Reworking a nanobody against a nuclear transport factor 2 family protein

The target is a nuclear transport factor 2 family protein from an unclassified *Bradyrhizobium*.

Target sequence: MKKEEMMTINRDHAAAADHEAVARNVEAFRLAQIAADPKALSVLCSDDLSYSHSSGFLEDKAAFIANATDGKTEFLSIAYKDPTIKIVGPAAIVRFHWMAEMMTDGKKVANSLHILMNWLKQGDEWKLLSRSATKL

Starting nanobody, numbered sequentially along the chain: DVQLVESGGGLVQPGGSLRLSCAASGDISRFIRMGWYRQAPGKQRELVATIRRRGRTRYADSVKGRFTISRDNAKNTVYLQMNSLRPEDTAVYYCNAIGNEYLGFPEEYWGQGTLVTVSS

Every structure, contact and binding outcome described here is a computer prediction, and none has been measured.

1. The first trial changes R to L at position 58, in the binder's CDR2. Computed binding goes down sharply, and the template stays as it was. In the template, R58 lies against the target's E74, L76 and M103 and forms a salt bridge with E74. With L58, the model no longer settles on a confident placement, so there are no new contacts to compare. A likely reason is that leucine, being nonpolar, has nothing to offer the charged E74.

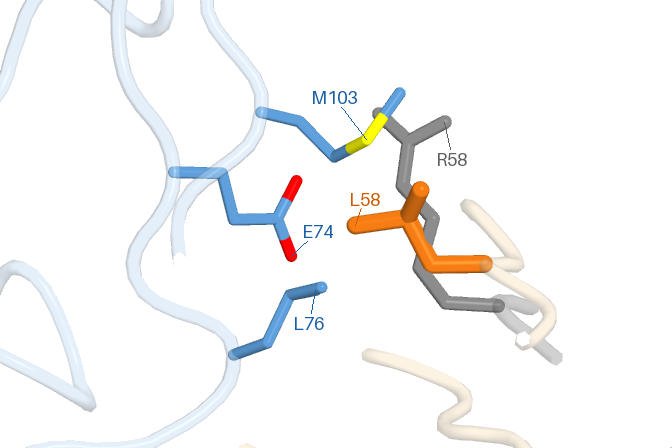
In this close-up of R to L at position 58, the old side chain is gray, the new one orange, and the target's E74, L76 and M103 blue. In every panel, a dashed line is a polar contact in that particular model; some don't hold up in repeat predictions, and the text doesn't count them.

2. Next comes N to K at position 100, in the binder's CDR3. The variant is predicted to bind far more weakly, so the template is kept. N100 makes only marginal contact with the target's D37, and the lysine variant yields no pose the model trusts. The contacts do not explain so large a drop. If anything, a positive lysine near a negative aspartate might have looked promising on paper.

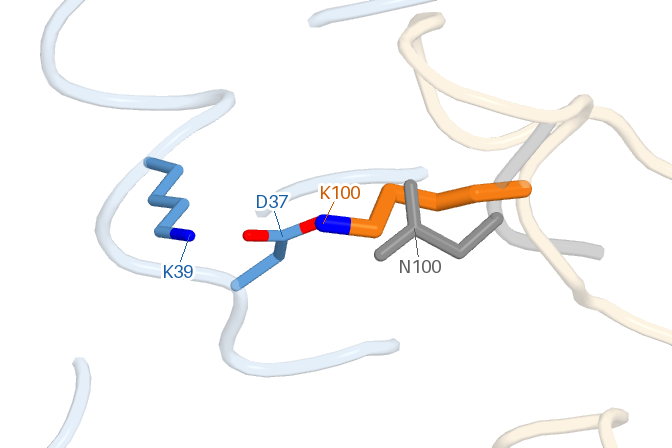
N to K at position 100, shown with the target's D37 and K39.

3. This trial makes two substitutions together: R to Y at position 58 in CDR2, and E to R at position 101 in CDR3. Computed binding goes up, and the double variant becomes the new template. Y58 rests on the target's L76 and M103 and hydrogen-bonds to K108, while the old salt bridge from R58 to E74 is gone. Two neighboring links to K108 also disappear: a backbone hydrogen bond from the binder's Y59 and a salt bridge from its D61. Position 101 has no steady contact with the target before or after. Tyrosine can combine a broad ring with a polar group, which may suit this mixed patch, but the two changes were never separated, so neither can claim the gain.

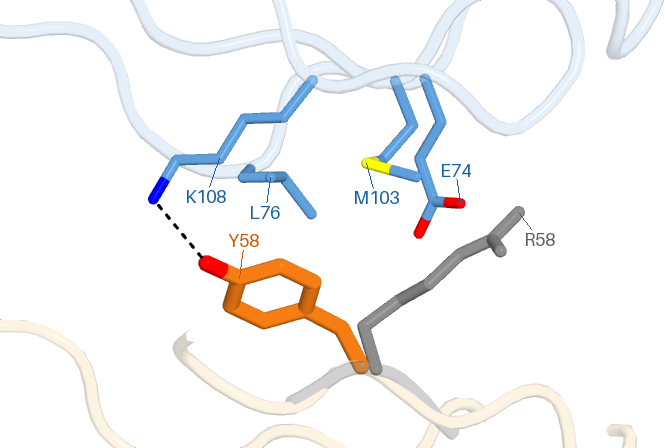
R to Y at position 58, shown with the target's E74, L76, M103 and K108.

4. Here R becomes N at position 33, in CDR1. The variant is predicted to bind more weakly, and the template from trial 3 stands. The side chain of R33 hydrogen-bonds to the backbone of the target's L76; N33 only grazes that residue. The surroundings shift too: the binder's R52 no longer lies against E74, and Y58 hydrogen-bonds to E74 instead of K108. Asparagine is much shorter than arginine, so it probably cannot reach far enough to replace the lost bond.

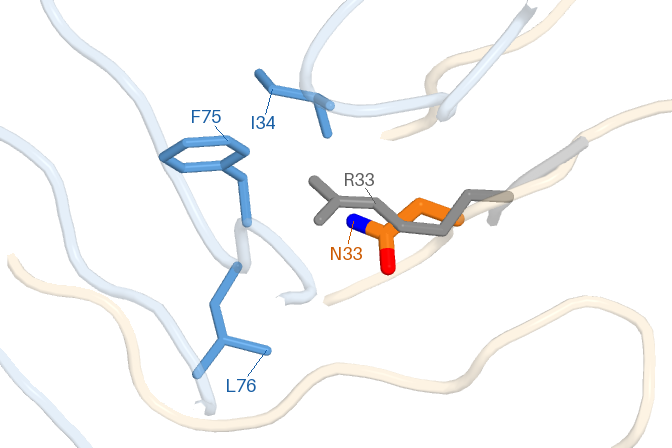
R to N at position 33, shown with the target's I34, F75 and L76.

5. Position 58 is changed again, this time from Y to N. Computed binding is essentially unchanged, and without a gain the substitution is not carried forward. N58 still touches the target's L76 but loses M103, and it trades the hydrogen bond to K108 for one to E74. The backbone of the binder's Y59 now hydrogen-bonds to K108. These new polar links may make up for the smaller contact surface.

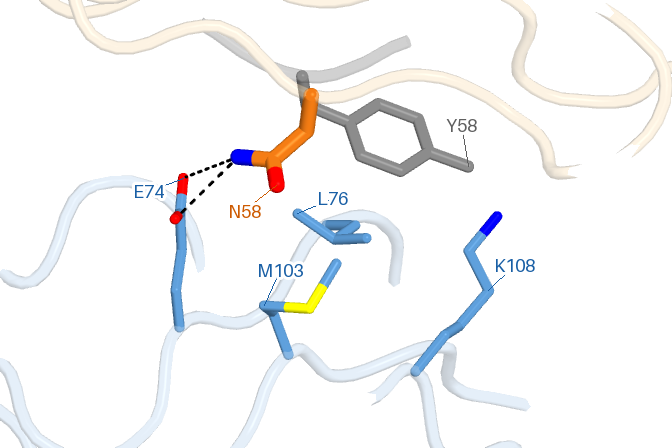
Y to N at position 58, shown with the target's E74, L76, M103 and K108.

6. The same tyrosine is now replaced by a smaller residue, Y to S at position 58. Again the prediction barely moves, and the template remains. S58 keeps its contact with the target's L76 but gives up M103 and the side-chain hydrogen bond to K108. As with asparagine, the backbone of Y59 picks up a hydrogen bond to K108, which may offset part of the loss.

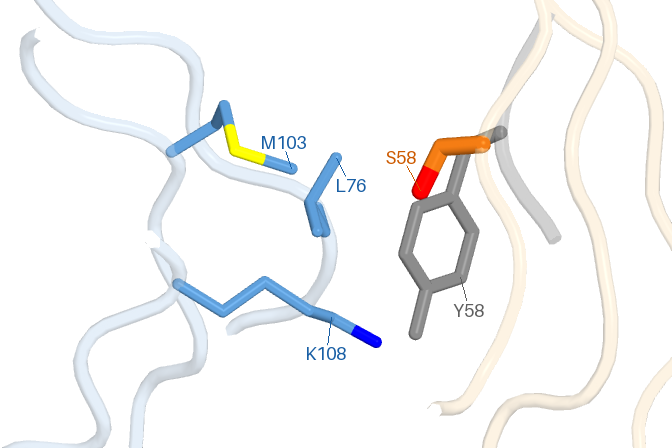
Y to S at position 58, shown with the target's L76, M103 and K108.

7. Attention moves to CDR1, with I to Y at position 32. Computed binding goes up, and Y32 joins the template. The original I32 sits against the target's A35. Y32 keeps that contact, extends it to D37, and adds a hydrogen bond to D37. The larger aromatic side chain probably helps by covering more of the target's surface here.

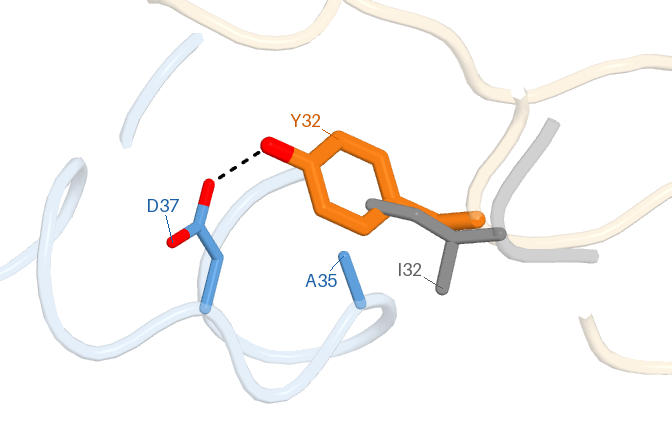
I to Y at position 32, shown with the target's A35 and D37.

8. In CDR3, F becomes L at position 105. The variant is predicted to bind more tightly and becomes the new template. Both side chains nestle against the same three target residues, A28, V43 and L44, so the listed contacts do not account for the improvement. Leucine is smaller and keeps the nonpolar character of phenylalanine; it may simply fit this greasy patch with less strain.

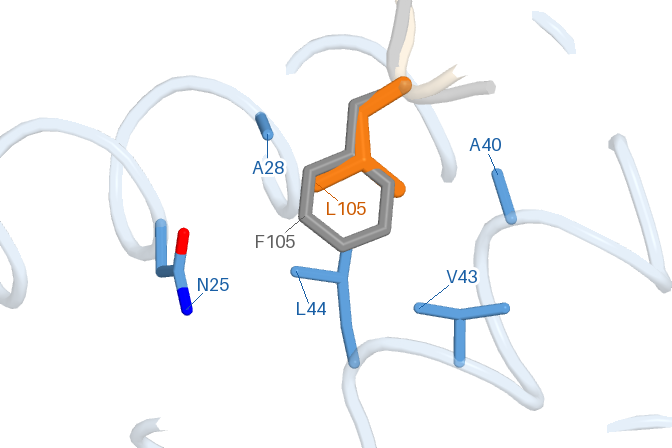
F to L at position 105, shown with the target's N25, A28, A40, V43 and L44.

9. The neighboring residue is tested with P to G at position 106. Computed binding falls steeply, and the proline stays in the template. P106 lies against the target's L31, A32 and A40, a nonpolar surface formed by its helices. G106 has only faint contact with A28 and L31. Glycine has no side chain to fill the space, which is the likeliest reason for the loss.

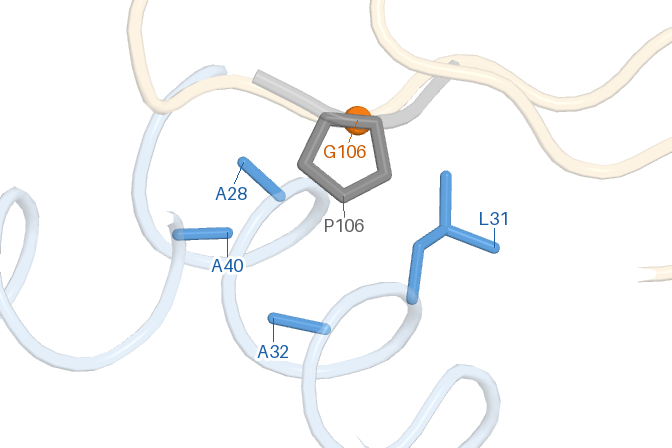
P to G at position 106, shown with the target's A28, L31, A32 and A40.

10. Back in CDR1, Y becomes F at position 32. The prediction hardly changes, so the tyrosine is retained. F32 still covers the target's A35 and D37, and the only listed difference is the missing hydrogen bond to D37. That suggests the aromatic ring matters more here than the hydroxyl group does.

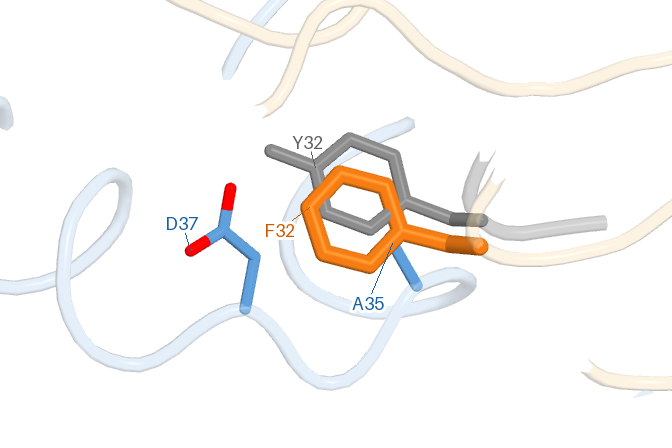
Y to F at position 32, shown with the target's A35 and D37.

11. At position 33, R is replaced by E. The variant is predicted to bind much more weakly, and the template is unchanged. R33 uses its side chain to hydrogen-bond to the backbone of the target's L76, whereas the glutamate variant leaves the model without a dependable pose. The swap turns a positive charge into a negative one close to the target's own negative E74, so repulsion is a reasonable suspect.

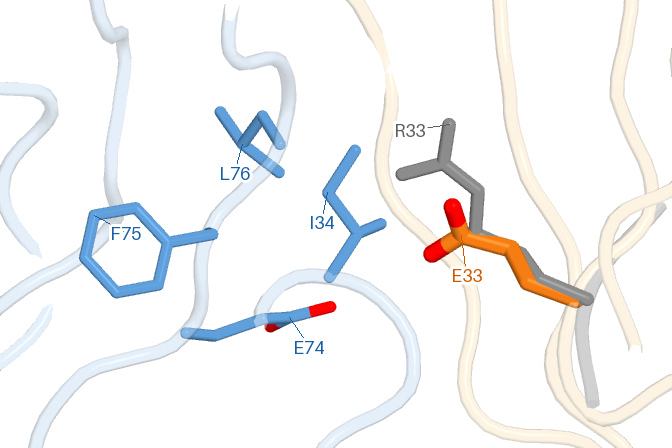
R to E at position 33, with the variant laid onto the earlier design's pose beside the target's I34, E74, F75 and L76.

12. Two substitutions arrive together: Y to V at position 32 in CDR1, and R to F at position 52 in CDR2. Computed binding drops heavily, and neither is kept. V32 still touches the target's A35 but loses D37. R52 had hydrogen-bonded to the backbone of I34 and F75 and formed a salt bridge with E74; F52 merely brushes E74 and F75. The binder's R33 gains a contact with I34, evidently too little to compensate. Phenylalanine cannot replace arginine's charge, but the trial does not show how the damage divides between the two positions.

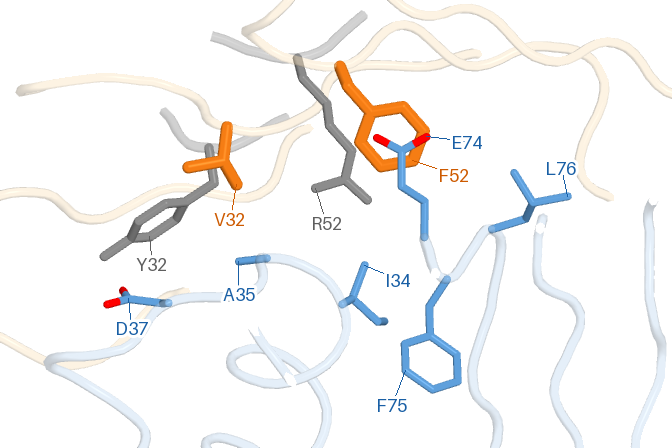
Y to V at position 32 and R to F at position 52, shown with the target's I34, A35, D37, E74, F75 and L76.

13. Position 106 returns with P to D. Again computed binding falls a long way, and the template holds. The proline's contacts with the target's L31, A32 and A40 have no confident replacement, because the model cannot place the variant reliably. A charged aspartate is a poor match for such a nonpolar surface, which probably contributes.

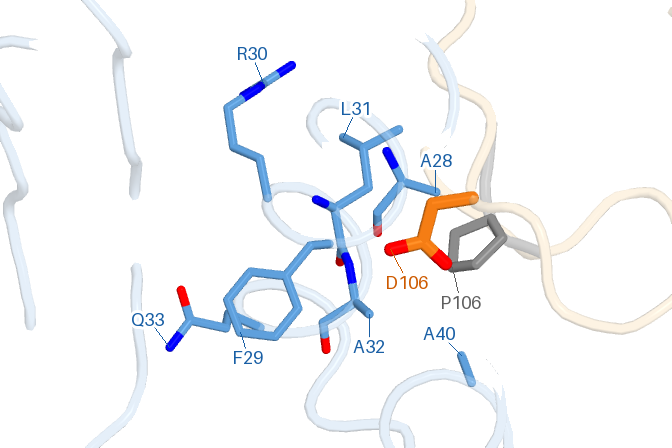
P to D at position 106, with the variant laid onto the earlier design's pose beside the target's A28, F29, R30, L31, A32, Q33 and A40.

14. The next substitution is P to Q, also at position 106. The variant is predicted to bind far more weakly, leaving the proline in place. Once more, no trustworthy pose emerges to set against the original contacts with L31, A32 and A40. Glutamine is uncharged but still polar, so it too seems ill suited to this greasy patch.

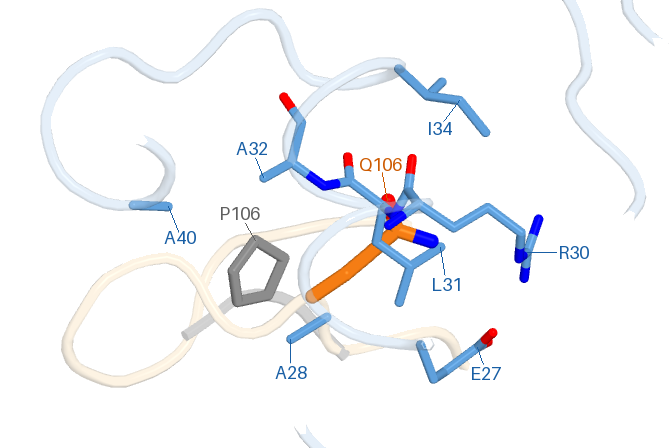
P to Q at position 106, with the variant laid onto the earlier design's pose beside the target's E27, A28, R30, L31, A32, I34 and A40.

15. R becomes G at position 33. Computed binding goes down, and the template keeps its arginine. G33 has no steady contact with the target, so the hydrogen bond to the backbone of L76 is lost. The binder's R52 also loses its packing and salt bridge with E74, and Y58 loses its hydrogen bond to K108. With no side chain, glycine cannot do what R33 did, and its neighbors appear to lose their hold as well.

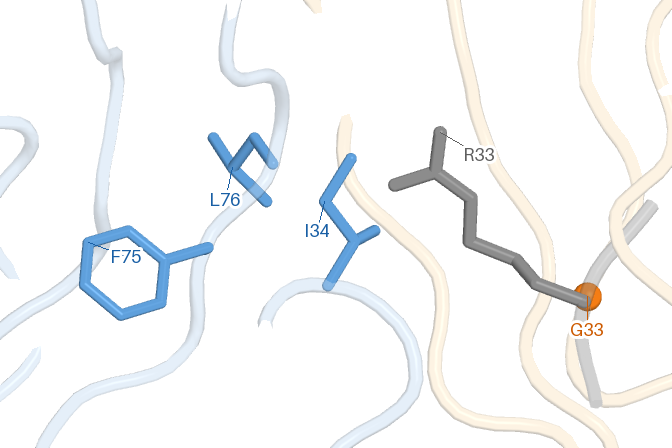
R to G at position 33, shown with the target's I34, F75 and L76.

16. Y to S at position 58 is tried again, now in a template that carries Y32 and L105. This time the variant is predicted to bind more weakly, and Y58 stays. S58 scarcely meets the target's L76, and the contacts with M103 and K108 are gone. The backbone of Y59 and the side chain of D61 both regain links to K108, yet these do not rescue the prediction. Serine is too small to cover what tyrosine covers, though why that costs more here than in trial 6 is unclear.

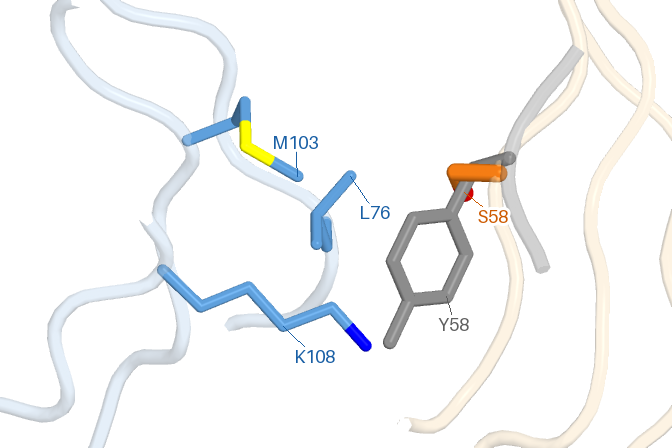
Y to S at position 58 in the newer template, shown with the target's L76, M103 and K108.

The overall best is the template set in trial 8, with Y32, Y58, R101 and L105. It is predicted to bind far more tightly than the starting nanobody.

Final sequence: DVQLVESGGGLVQPGGSLRLSCAASGDISRFYRMGWYRQAPGKQRELVATIRRRGRTYYADSVKGRFTISRDNAKNTVYLQMNSLRPEDTAVYYCNAIGNRYLGLPEEYWGQGTLVTVSS

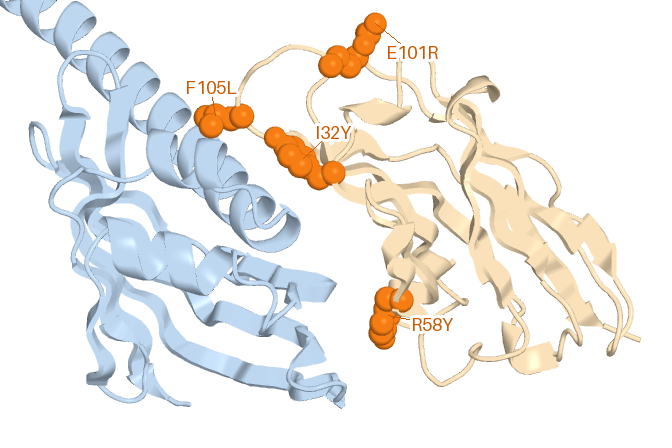
The whole final complex, with the target in pale blue, the binder in pale orange, and the side chains that differ from the start as orange spheres.

What this target wants from a binder

The predictions favor a nonpolar CDR3 tip set against the target's helices. Position 106 is the strictest site tested: proline is favored, while glycine, aspartate and glutamine all cost heavily. Leucine is preferred to phenylalanine at 105, against A28, V43 and L44.

In CDR1, an aromatic residue suits position 32, beside A35 and D37, with or without the hydroxyl. Position 33 calls for arginine, whose long side chain reaches the backbone of L76; asparagine and glycine weaken the prediction, and glutamate hurts it most.

In CDR2, tyrosine at 58 is a sound choice near L76, M103 and K108. Small polar residues are tolerated in one template but serine is not in the other, and leucine fared badly in the original. The benefit of tyrosine over the original arginine remains tied to the change at 101. Arginine at 52 looks worth keeping for its links to I34, F75 and E74, although its only test also altered position 32. Lysine at 100 is best avoided, for reasons the contacts do not reveal.